A nanobody against a Thermomonosporaceae thioesterase

Our starting design was a nanobody with no convincing predicted position on its target, a thioesterase family protein from Thermomonosporaceae. Nothing here was measured; every structure and outcome was computed.

The target, possibly a single domain: MGSPEAFFTVDGDAFVPGRQALGPWGAEVMNGRVVGAIAARTLERDHGDPALLPARLTVDLLRPAAMAPLTVTTSLVREGRRIRVADAELHQNGKLIARVTTVFLRRSAEPPGDVWAPNDPLQAPLPSPTDSIDDGSVFMVAFSENEDGAKRHDLIWEGAERHSAWLREVRPLVEGEELTPFIRVALAGDIISPLTNWGSEGLQFINADYTIALSRLPDGPDIAMQALKHLSADGISTGSATLFDHRGPIGTCTVIALANTAADFTIADR

The starting nanobody: QVQLVESGGGLVQVGGSLRLSCVVSGSSFSSLSVGWYRQAPGKRREMVADILGSGGTKYAGSVKGRFTISRDNAKKTSYLQMNNVKPEDTGVYYCRLYFFTSYWGQGTQVTVSS

The predicted pose of the binder on its target:
């Protein structure tokens, strides 16, 4: 088995996408997963601190990212004792393609008392050692909930059932760099859109954003997502999901999306 | 697990025809998109044709009207029919199966000679 190709290499101030950074929306469109992840990586490197949890990542996807070099610039918005806020802007060919914000929160002791929490356990079974893909692809095992529990799919969801998945990224984001737990979450987060929007006619929506909120970072390389809600009206949807690691819930994710039917083959013109 | 095997490449004369095939095993097929790409020596890889799971197609301007992409979901196979080939069509042709991530074949060489 050869070494997995990274999504990006570095050339001066730019991140150069390799072929593995191609996304699902067409031949020349970068994967939204890696757009959010390269922003998260840069925010963590420029503004992160071990005492601070990167508790919220918000990614606004303003333009389709081309398979071309991109730059990430970050800025500190607020520096407080318990809260740090930093922004990233992603540009290609002089155009702003994404805006990203991370809110970092200082860890402390749990307060006393109880707060209501849902009893909604993850339906998808933990992945087994034989579920790994060694060919340098992202690993995903997709499930749908039915009357008998979780139904496993070969590669992608089918139908209008409640969806979930386990994911493990096996590729470096940037050549020569290790994935951090935060980068793994950022790589997983964009999947909220197909997770919550996939229905009886496949995927008929294209997301404009996603937001991840964490109470803790994942322990280990495996992240699950389980759909919680899908609501839509007038061609606009909102979706939510719970994120898990093997120890249980770690946070939530939300998305807004526009209708984008199969008849609209020109997805890149959206 | 997921394997893509391209075939049908080879030597073809200018103005001739060639049909490439990409057989997929180890996964579902019908909901996923298939792309054909090519790379000439010293050039970046470029899209040639794309067929979505829904059946919608798109072609690079340089091949439109000459090449036709198709799929047979029962056989988990995509075809690229190359007609009226030109010297600039020379290169390694790759099949891509995709949605969340991409799976790539190893490629098949097409050489157009005069």
């Amino acid at each position: 088995m050869g070494s997995p190709e990274a999504f990006f290499t570095v050339d001066g101030d730019a991140f150069v996408p390799g072929r593995q950074a191609l996304g699902p929306w067409g031949a020349e469109v970068m994967n939204g997963r890696v757009v959010g992840a390269i922003a998260a990586r840069t925010l963590e490197r420029d503004h992160g601190d071990p005492a601070l949890l990167p508790a919220r990542l918000t990614v606004d996807l303003l333009r389709p990212a081309a398979m071309a070099p991109l730059t990430v610039t970050t800025s500190l918005v607020r520096e407080g004792r318990r809260i740090r806020v930093a922004d990233a802007e992603l540009h290609q060919n002089g155009k702003l393609i994404a805006r990203v914000t991370t809110v970092f929160l200082r860890r402390s002791a749990e307060p006393p008392g109880d707060v209501w929490a849902p009893n909604d356990p993850l339906q998808a079974p933990l992945p087994s050692p034989t579920d790994s893909i060694d060919d340098g692809s992202v690993f995903m095992v997709a499930f749908s909930e039915n009357e008998d529990g979780a139904k496993r799919h070969d590669l992608i969801w089918e139908g209008a059932e409640r969806h979930s998945a386990w994911l493990r990224e096996v590729r470096p984001l940037v050549e020569g760099e290790e994935l951090t737990p935060f980068i793994r979450v950022a790589l997983a987060g964009d999947i909220i859109s197909p997770l919550t929007n996939w229905g009886s006619e496949g995927l008929q929506f294209i997301n404009a954003d996603y937001t991840i909120a964490l109470s803790r970072l994942p322990d280990g390389p495996d992240i699950a997502m389980q759909a919680l809600k899908h609501l839509s009206a007038d061609g606009i949807s909102t979706g939510s999901a719970t994120l898990f690691d093997h120890r249980g819930p770690i946070g939530t994710c939300t998305v807004i999306a526009l209708a984008n039917t199969a008849a609209d083959f020109t997805i890149a013109d959206r | 697990q997921v394997q893509l095997v391209e075939s049908g490449g080879g030597l073809v004369q200018v103005g001739g025809s060639l049909r490439l095939s990409c057989v997929v095993s180890g996964s579902s097929f019908s909901s996923l998109s298939v792309g054909w790409y090519r790379q000439a020596p010293g050039k970046r890889r470029e899209m040639v044709a794309d067929i979505l799971g829904s059946g919608g197609t798109k072609y690079a301007g340089s091949v439109k009207g000459r090449f036709t992409i198709s799929r047979d979901n029962a056989k988990k196979t995509s075809y690229l029919q190359m007609n009226n080939v030109k010297p600039e069509d020379t290169g390694v042709y790759y099949c891509r199966l995709y949605f969340f991530t991409s799976y790539w074949g190893q490629g098949t060489q097409v050489t157009v000679s005069s």

I'll number residues sequentially along each chain, without an antibody scheme. Changes were always in the binder, and the residues they touch are the target's. Each variant was built on the best design so far, the reference.

We began with S54N in CDR2, where the serine had no contacts we could trust. For the binder in complex with the target, this was predicted to be a strongly affinity-enhancing change, and it became the reference. Asparagine hydrogen-bonded to the backbone of target N260, packed on T261 and made a main-chain hydrogen bond with A262. Its longer, polar side chain probably supplied an anchor.

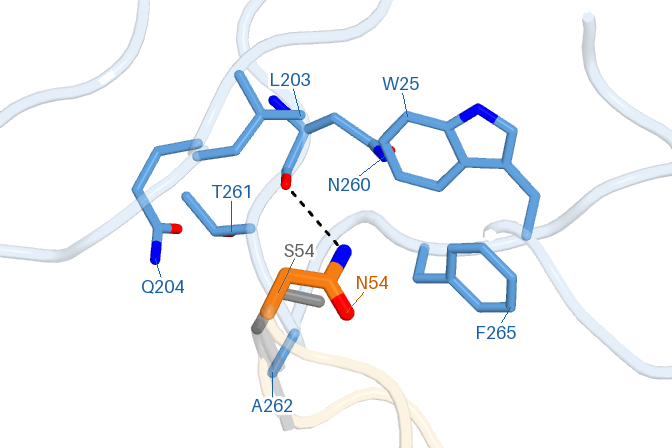
S54N near target N260, T261 and A262, with the old binder laid onto the new pose, the old side chain gray, the new one orange and target residues blue. Dashes in these pictures mark polar contacts in a single prediction; the text follows the consensus of the predictions, so the two can differ.

L52Y, also in CDR2, replaced a leucine lying against target W25 and F265. If I had to sum up the prediction in a word, it'd be worse. Tyrosine kept both partners, but binder V2 lost target L155, and binder D50 lost its hydrogen bond to target A27. Perhaps the hydroxyl sat poorly in these nonpolar surroundings.

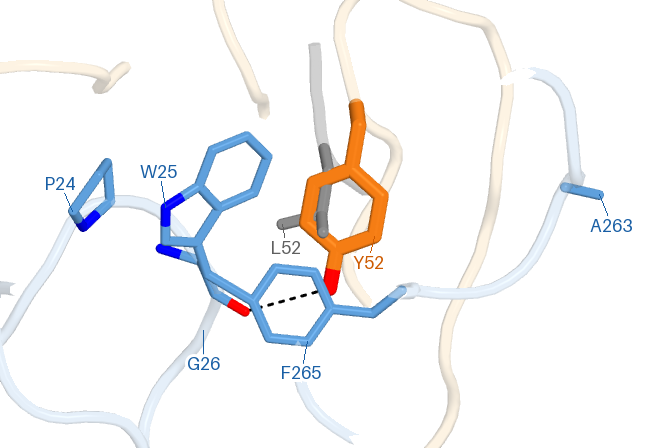
L52Y beside target W25 and F265.

Next came L52V and G55V in CDR2, with L97F and F99Y in CDR3. L52 had touched target W25 and F265, G55 grazed A262, L97 had no stable partner, and F99 nestled among P24, P194, W198 and L203. The calculation placed this variant far below the reference. No reliable pose remained. Burying a hydroxyl at 99 may have been costly, but we can't separate the changes.

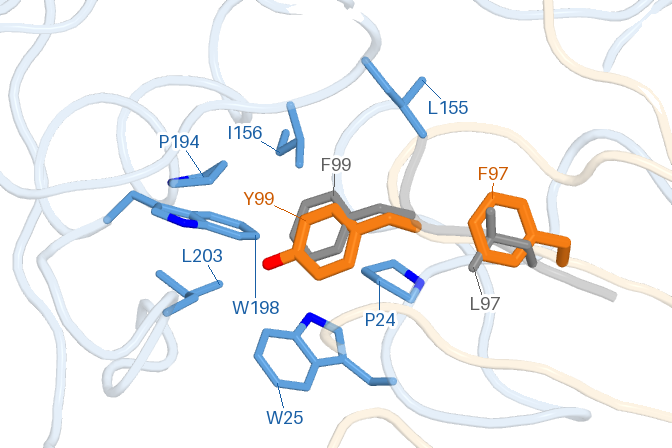
F99Y and L97F amid target P24, L155, P194 and W198.

Another variant combined S27F in CDR1 with R96P, Y98E and F100Y in CDR3. S27 had touched target L155, R96 brushed L22, Y98 rested on P24, and F100 contacted F139, M140, I156, W157, I191 and P194. Together, these were predicted to be strongly affinity-reducing, with no dependable pose. Proline restricts the backbone, and the substitutions at 98 and 100 added polarity at hydrophobic contacts; either could have contributed.

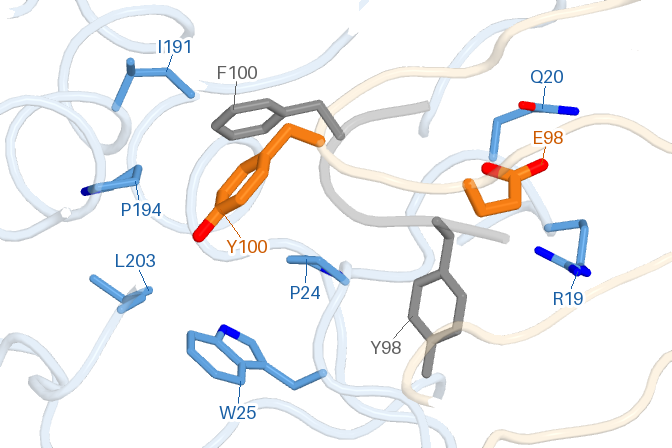
F100Y and Y98E near target P24, I191 and P194.

Then came L32A, N54W, G56I and F99Y. L32, in CDR1, had packed on target I156, N54 held the N260 to A262 stretch, G56 skimmed A262 and F265, and F99 occupied its hydrophobic patch. I'd sum up the prediction as much worse. The binder again had no clear placement. Losing the asparagine anchor was one plausible cause among several.

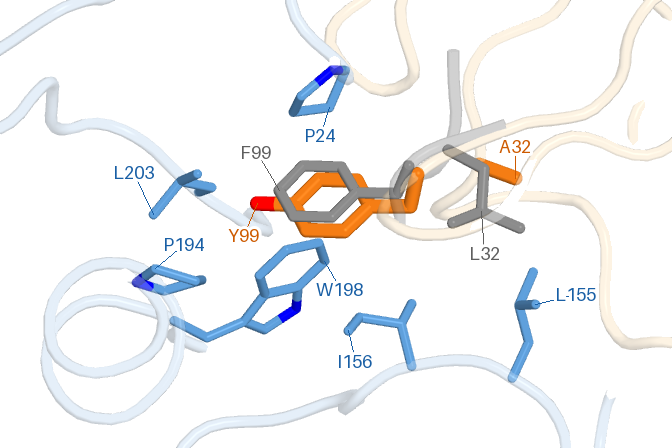
F99Y and L32A near target I156, P194, W198 and L203.

S31G removed a CDR1 side chain that leaned on target W198. The modelling placed it above the reference, so it was carried forward. Glycine only grazed W198. The contacts don't explain the gain, though glycine may have let the loop relax.

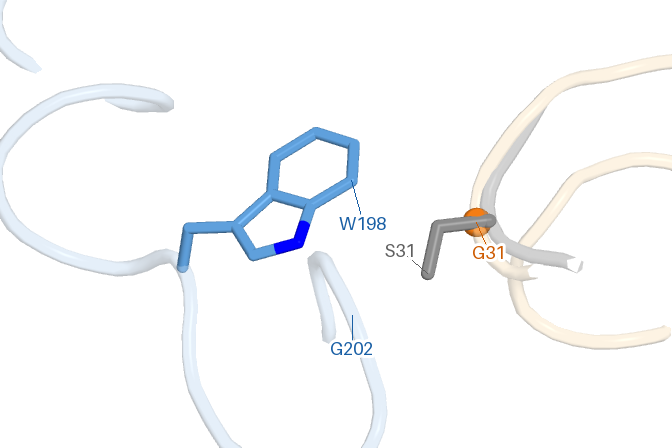
S31G beside target W198 and G202.

We moved on to L32N, D50Y, R96L and Y103L. L32 had packed on target L155 and I156, and D50 hydrogen-bonded to the A27 backbone; in CDR3, R96 brushed L22 and Y103 lay on L155. For the complex, this set was predicted to reduce affinity sharply. Asparagine hardly reached its partners, tyrosine packed on target G26 without the hydrogen bond, and neither leucine made lasting contact. Those losses seemingly outweighed new packing by binder N54, Y98 and F100.

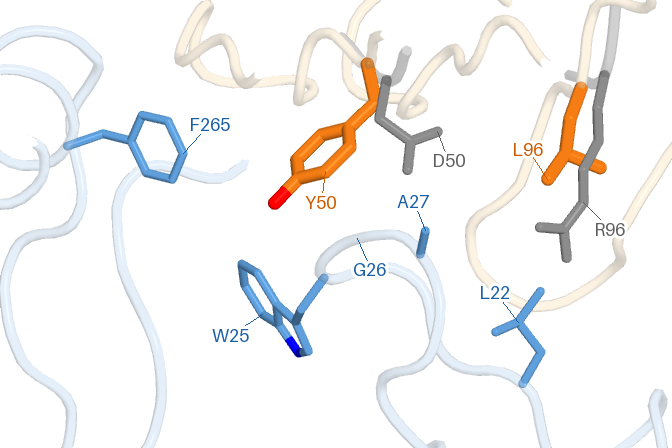
D50Y and R96L near target L22, G26 and A27.

G53I added bulk at a CDR2 glycine with no regular target contact. My word for the predicted result would be worse. Isoleucine packed on target P24, W25, W198 and L203, with a backbone hydrogen bond to P24. But binder S33 and F99 lost their contacts with P24, and binder R45 approached the like-charged target R19. In this setting, the new contacts apparently came at the expense of existing ones.

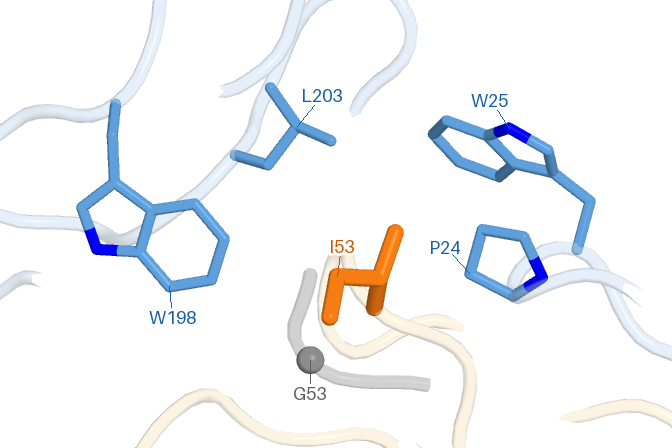
G53I among target P24, W25, W198 and L203.

T101V replaced a CDR3 threonine that just brushed target F139. The calculation put it about level with the reference, which we kept. Valine packed on target S137. The two side chains have similar shapes, and the hydroxyl seemed to matter little in this pose.

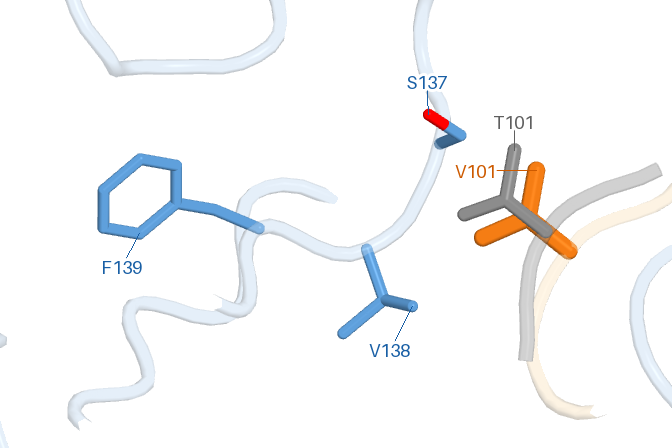
T101V alongside target S137, V138 and F139.

L52F returned to the leucine on target W25 and F265. This was predicted to be an affinity-enhancing change, and it became the reference. Phenylalanine kept both partners and added G26, while binder S28 gained a backbone hydrogen bond to target D154. Compare tyrosine, which differs only by a hydroxyl: the site appeared to favor a ring that was wholly nonpolar.

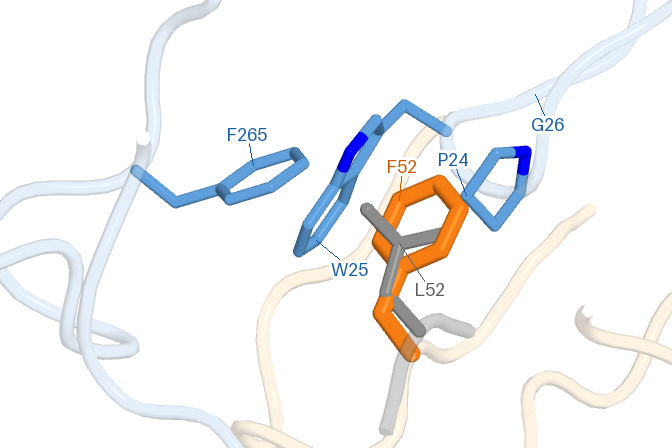
L52F beside target W25, G26 and F265.

Next were S28K, N54D, R96Y and Y98L. S28 had hydrogen-bonded to target D154, N54 engaged N260 and T261, R96 grazed L22, and Y98 lay on P24. In short, the prediction was far worse. No trustworthy pose emerged. Aspartate cannot donate a side-chain hydrogen bond as asparagine does, which may have mattered, but it was never tested alone.

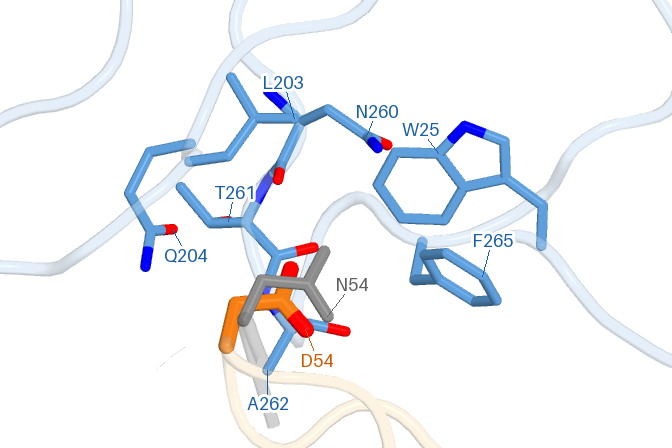
N54D near target N260, T261 and A262, with the variant laid onto the earlier design's pose.

Then we had V34A, G53I, F100L and Y103F. Neither V34, in CDR1, nor G53 had a stable partner; F100 packed on target M140, I156, W157 and I191, and Y103 on L155. The modelling ranked this variant above the reference, and all four changes were carried forward. The pose shifted. I53 packed on target P24 and W25 and bonded to the P24 backbone, L100 kept M140 and I191, F103 lay on D154 and L155, and A34 still had no partner. Binder V2 and S27 gained hydrogen bonds to target D154 and E158, respectively. Remember that G53I alone had hurt. Its new neighbors may have made room for it, but no single change can take the credit.

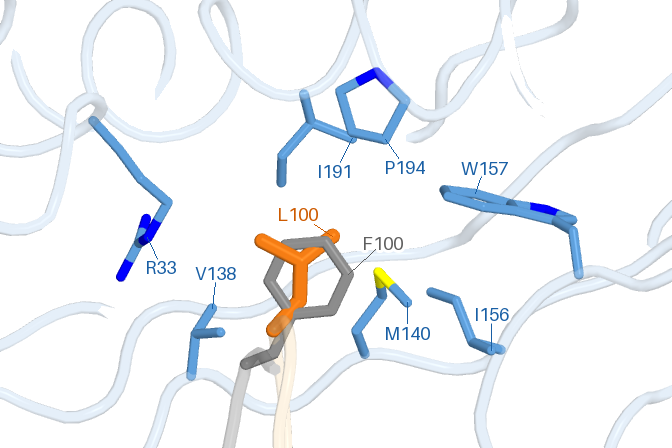
F100L near target M140, I156, W157 and I191.

L32F, S33A, L97D and Y98V followed. L32 had skimmed target L155, I156 and W198, S33 touched P24, and L97 touched L155; Y98 packed on G23 and P24 and hydrogen-bonded to N31. This combination was predicted to be strongly affinity-reducing. The binder shifted, F32 and V98 made no lasting contact, and A33 and D97 kept their partners. Losing the tyrosine's contacts and putting a charge against target L155 were both plausible costs.

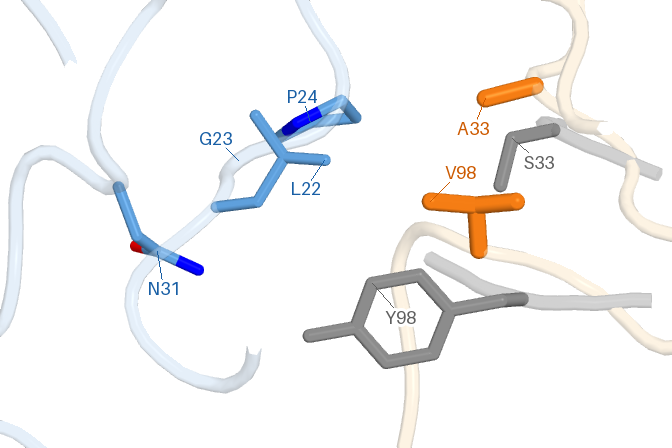
Y98V and S33A near target G23, P24 and N31.

Another set was S27T, S33K, F52L and L97F. S27 had hydrogen-bonded to target E158, S33 touched P24, F52 covered L22, P24, G26 and A27, and L97 touched L155. I'd call the predicted outcome much worse. In a shifted pose, lysine bonded to the target backbone at G23 and G26, and leucine lay on W25 and F265. However, threonine lost E158, F97 lost L155, and binder V2 and S28 lost backbone bonds to target D154 and E158. Loosening that side of the interface probably outweighed the gains.

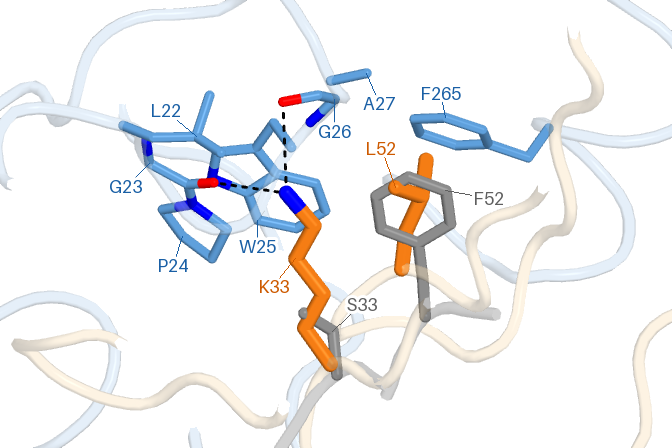
F52L and S33K near target G23, P24, W25 and G26, with the old binder laid onto the new pose.

The best design overall therefore carried S31G, V34A, L52F, G53I, N54 in place of S54, F100L and Y103F. It was predicted to be far better than the start, with a confidently modelled interface.

Its sequence: QVQLVESGGGLVQVGGSLRLSCVVSGSSFSGLSAGWYRQAPGKRREMVADIFINGGTKYAGSVKGRFTISRDNAKKTSYLQMNNVKPEDTGVYYCRLYFLTSFWGQGTQVTVSS

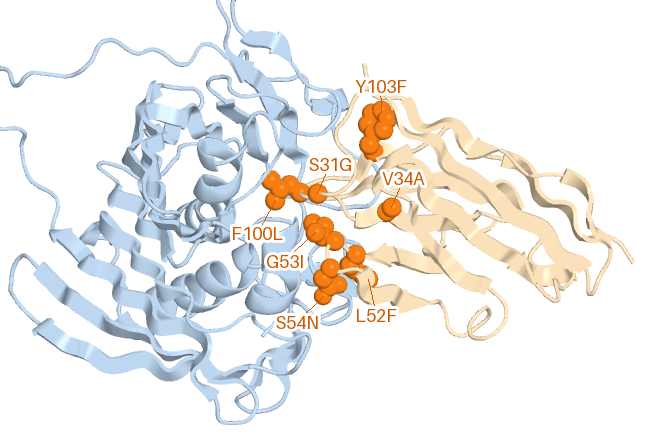
The whole final complex, with the target pale blue, the binder pale orange and side chains that differ from the start as orange spheres.

So what does this target want? The predictions favored covering its loop from L22 to A27, with a nonpolar ring at binder position 52, tyrosine at 98 and, in the right company, isoleucine at 53. Asparagine at 54 gave the largest single gain, although in the final pose it bonded to the backbone of target W25 instead of N260. Hydrophobic CDR3 residues formed the core: F99 against target P24, W25, I156, P194, W198 and L203, L100 against M140 and I191, and L97 and F103 against L155.

Around that core, the favored design met the target's acidic residues with polar groups. Binder S27 and S28 bonded to target E158, the V2 backbone to D154, and S102 to D135, which also formed a salt bridge with binder R96. Glycine was preferred to serine at 31. The predictions argued against tyrosine at 52 and, less certainly because those changes came in groups, against adding hydroxyls at 99 or 100, placing charge at 97, or replacing N54, R96 or Y98.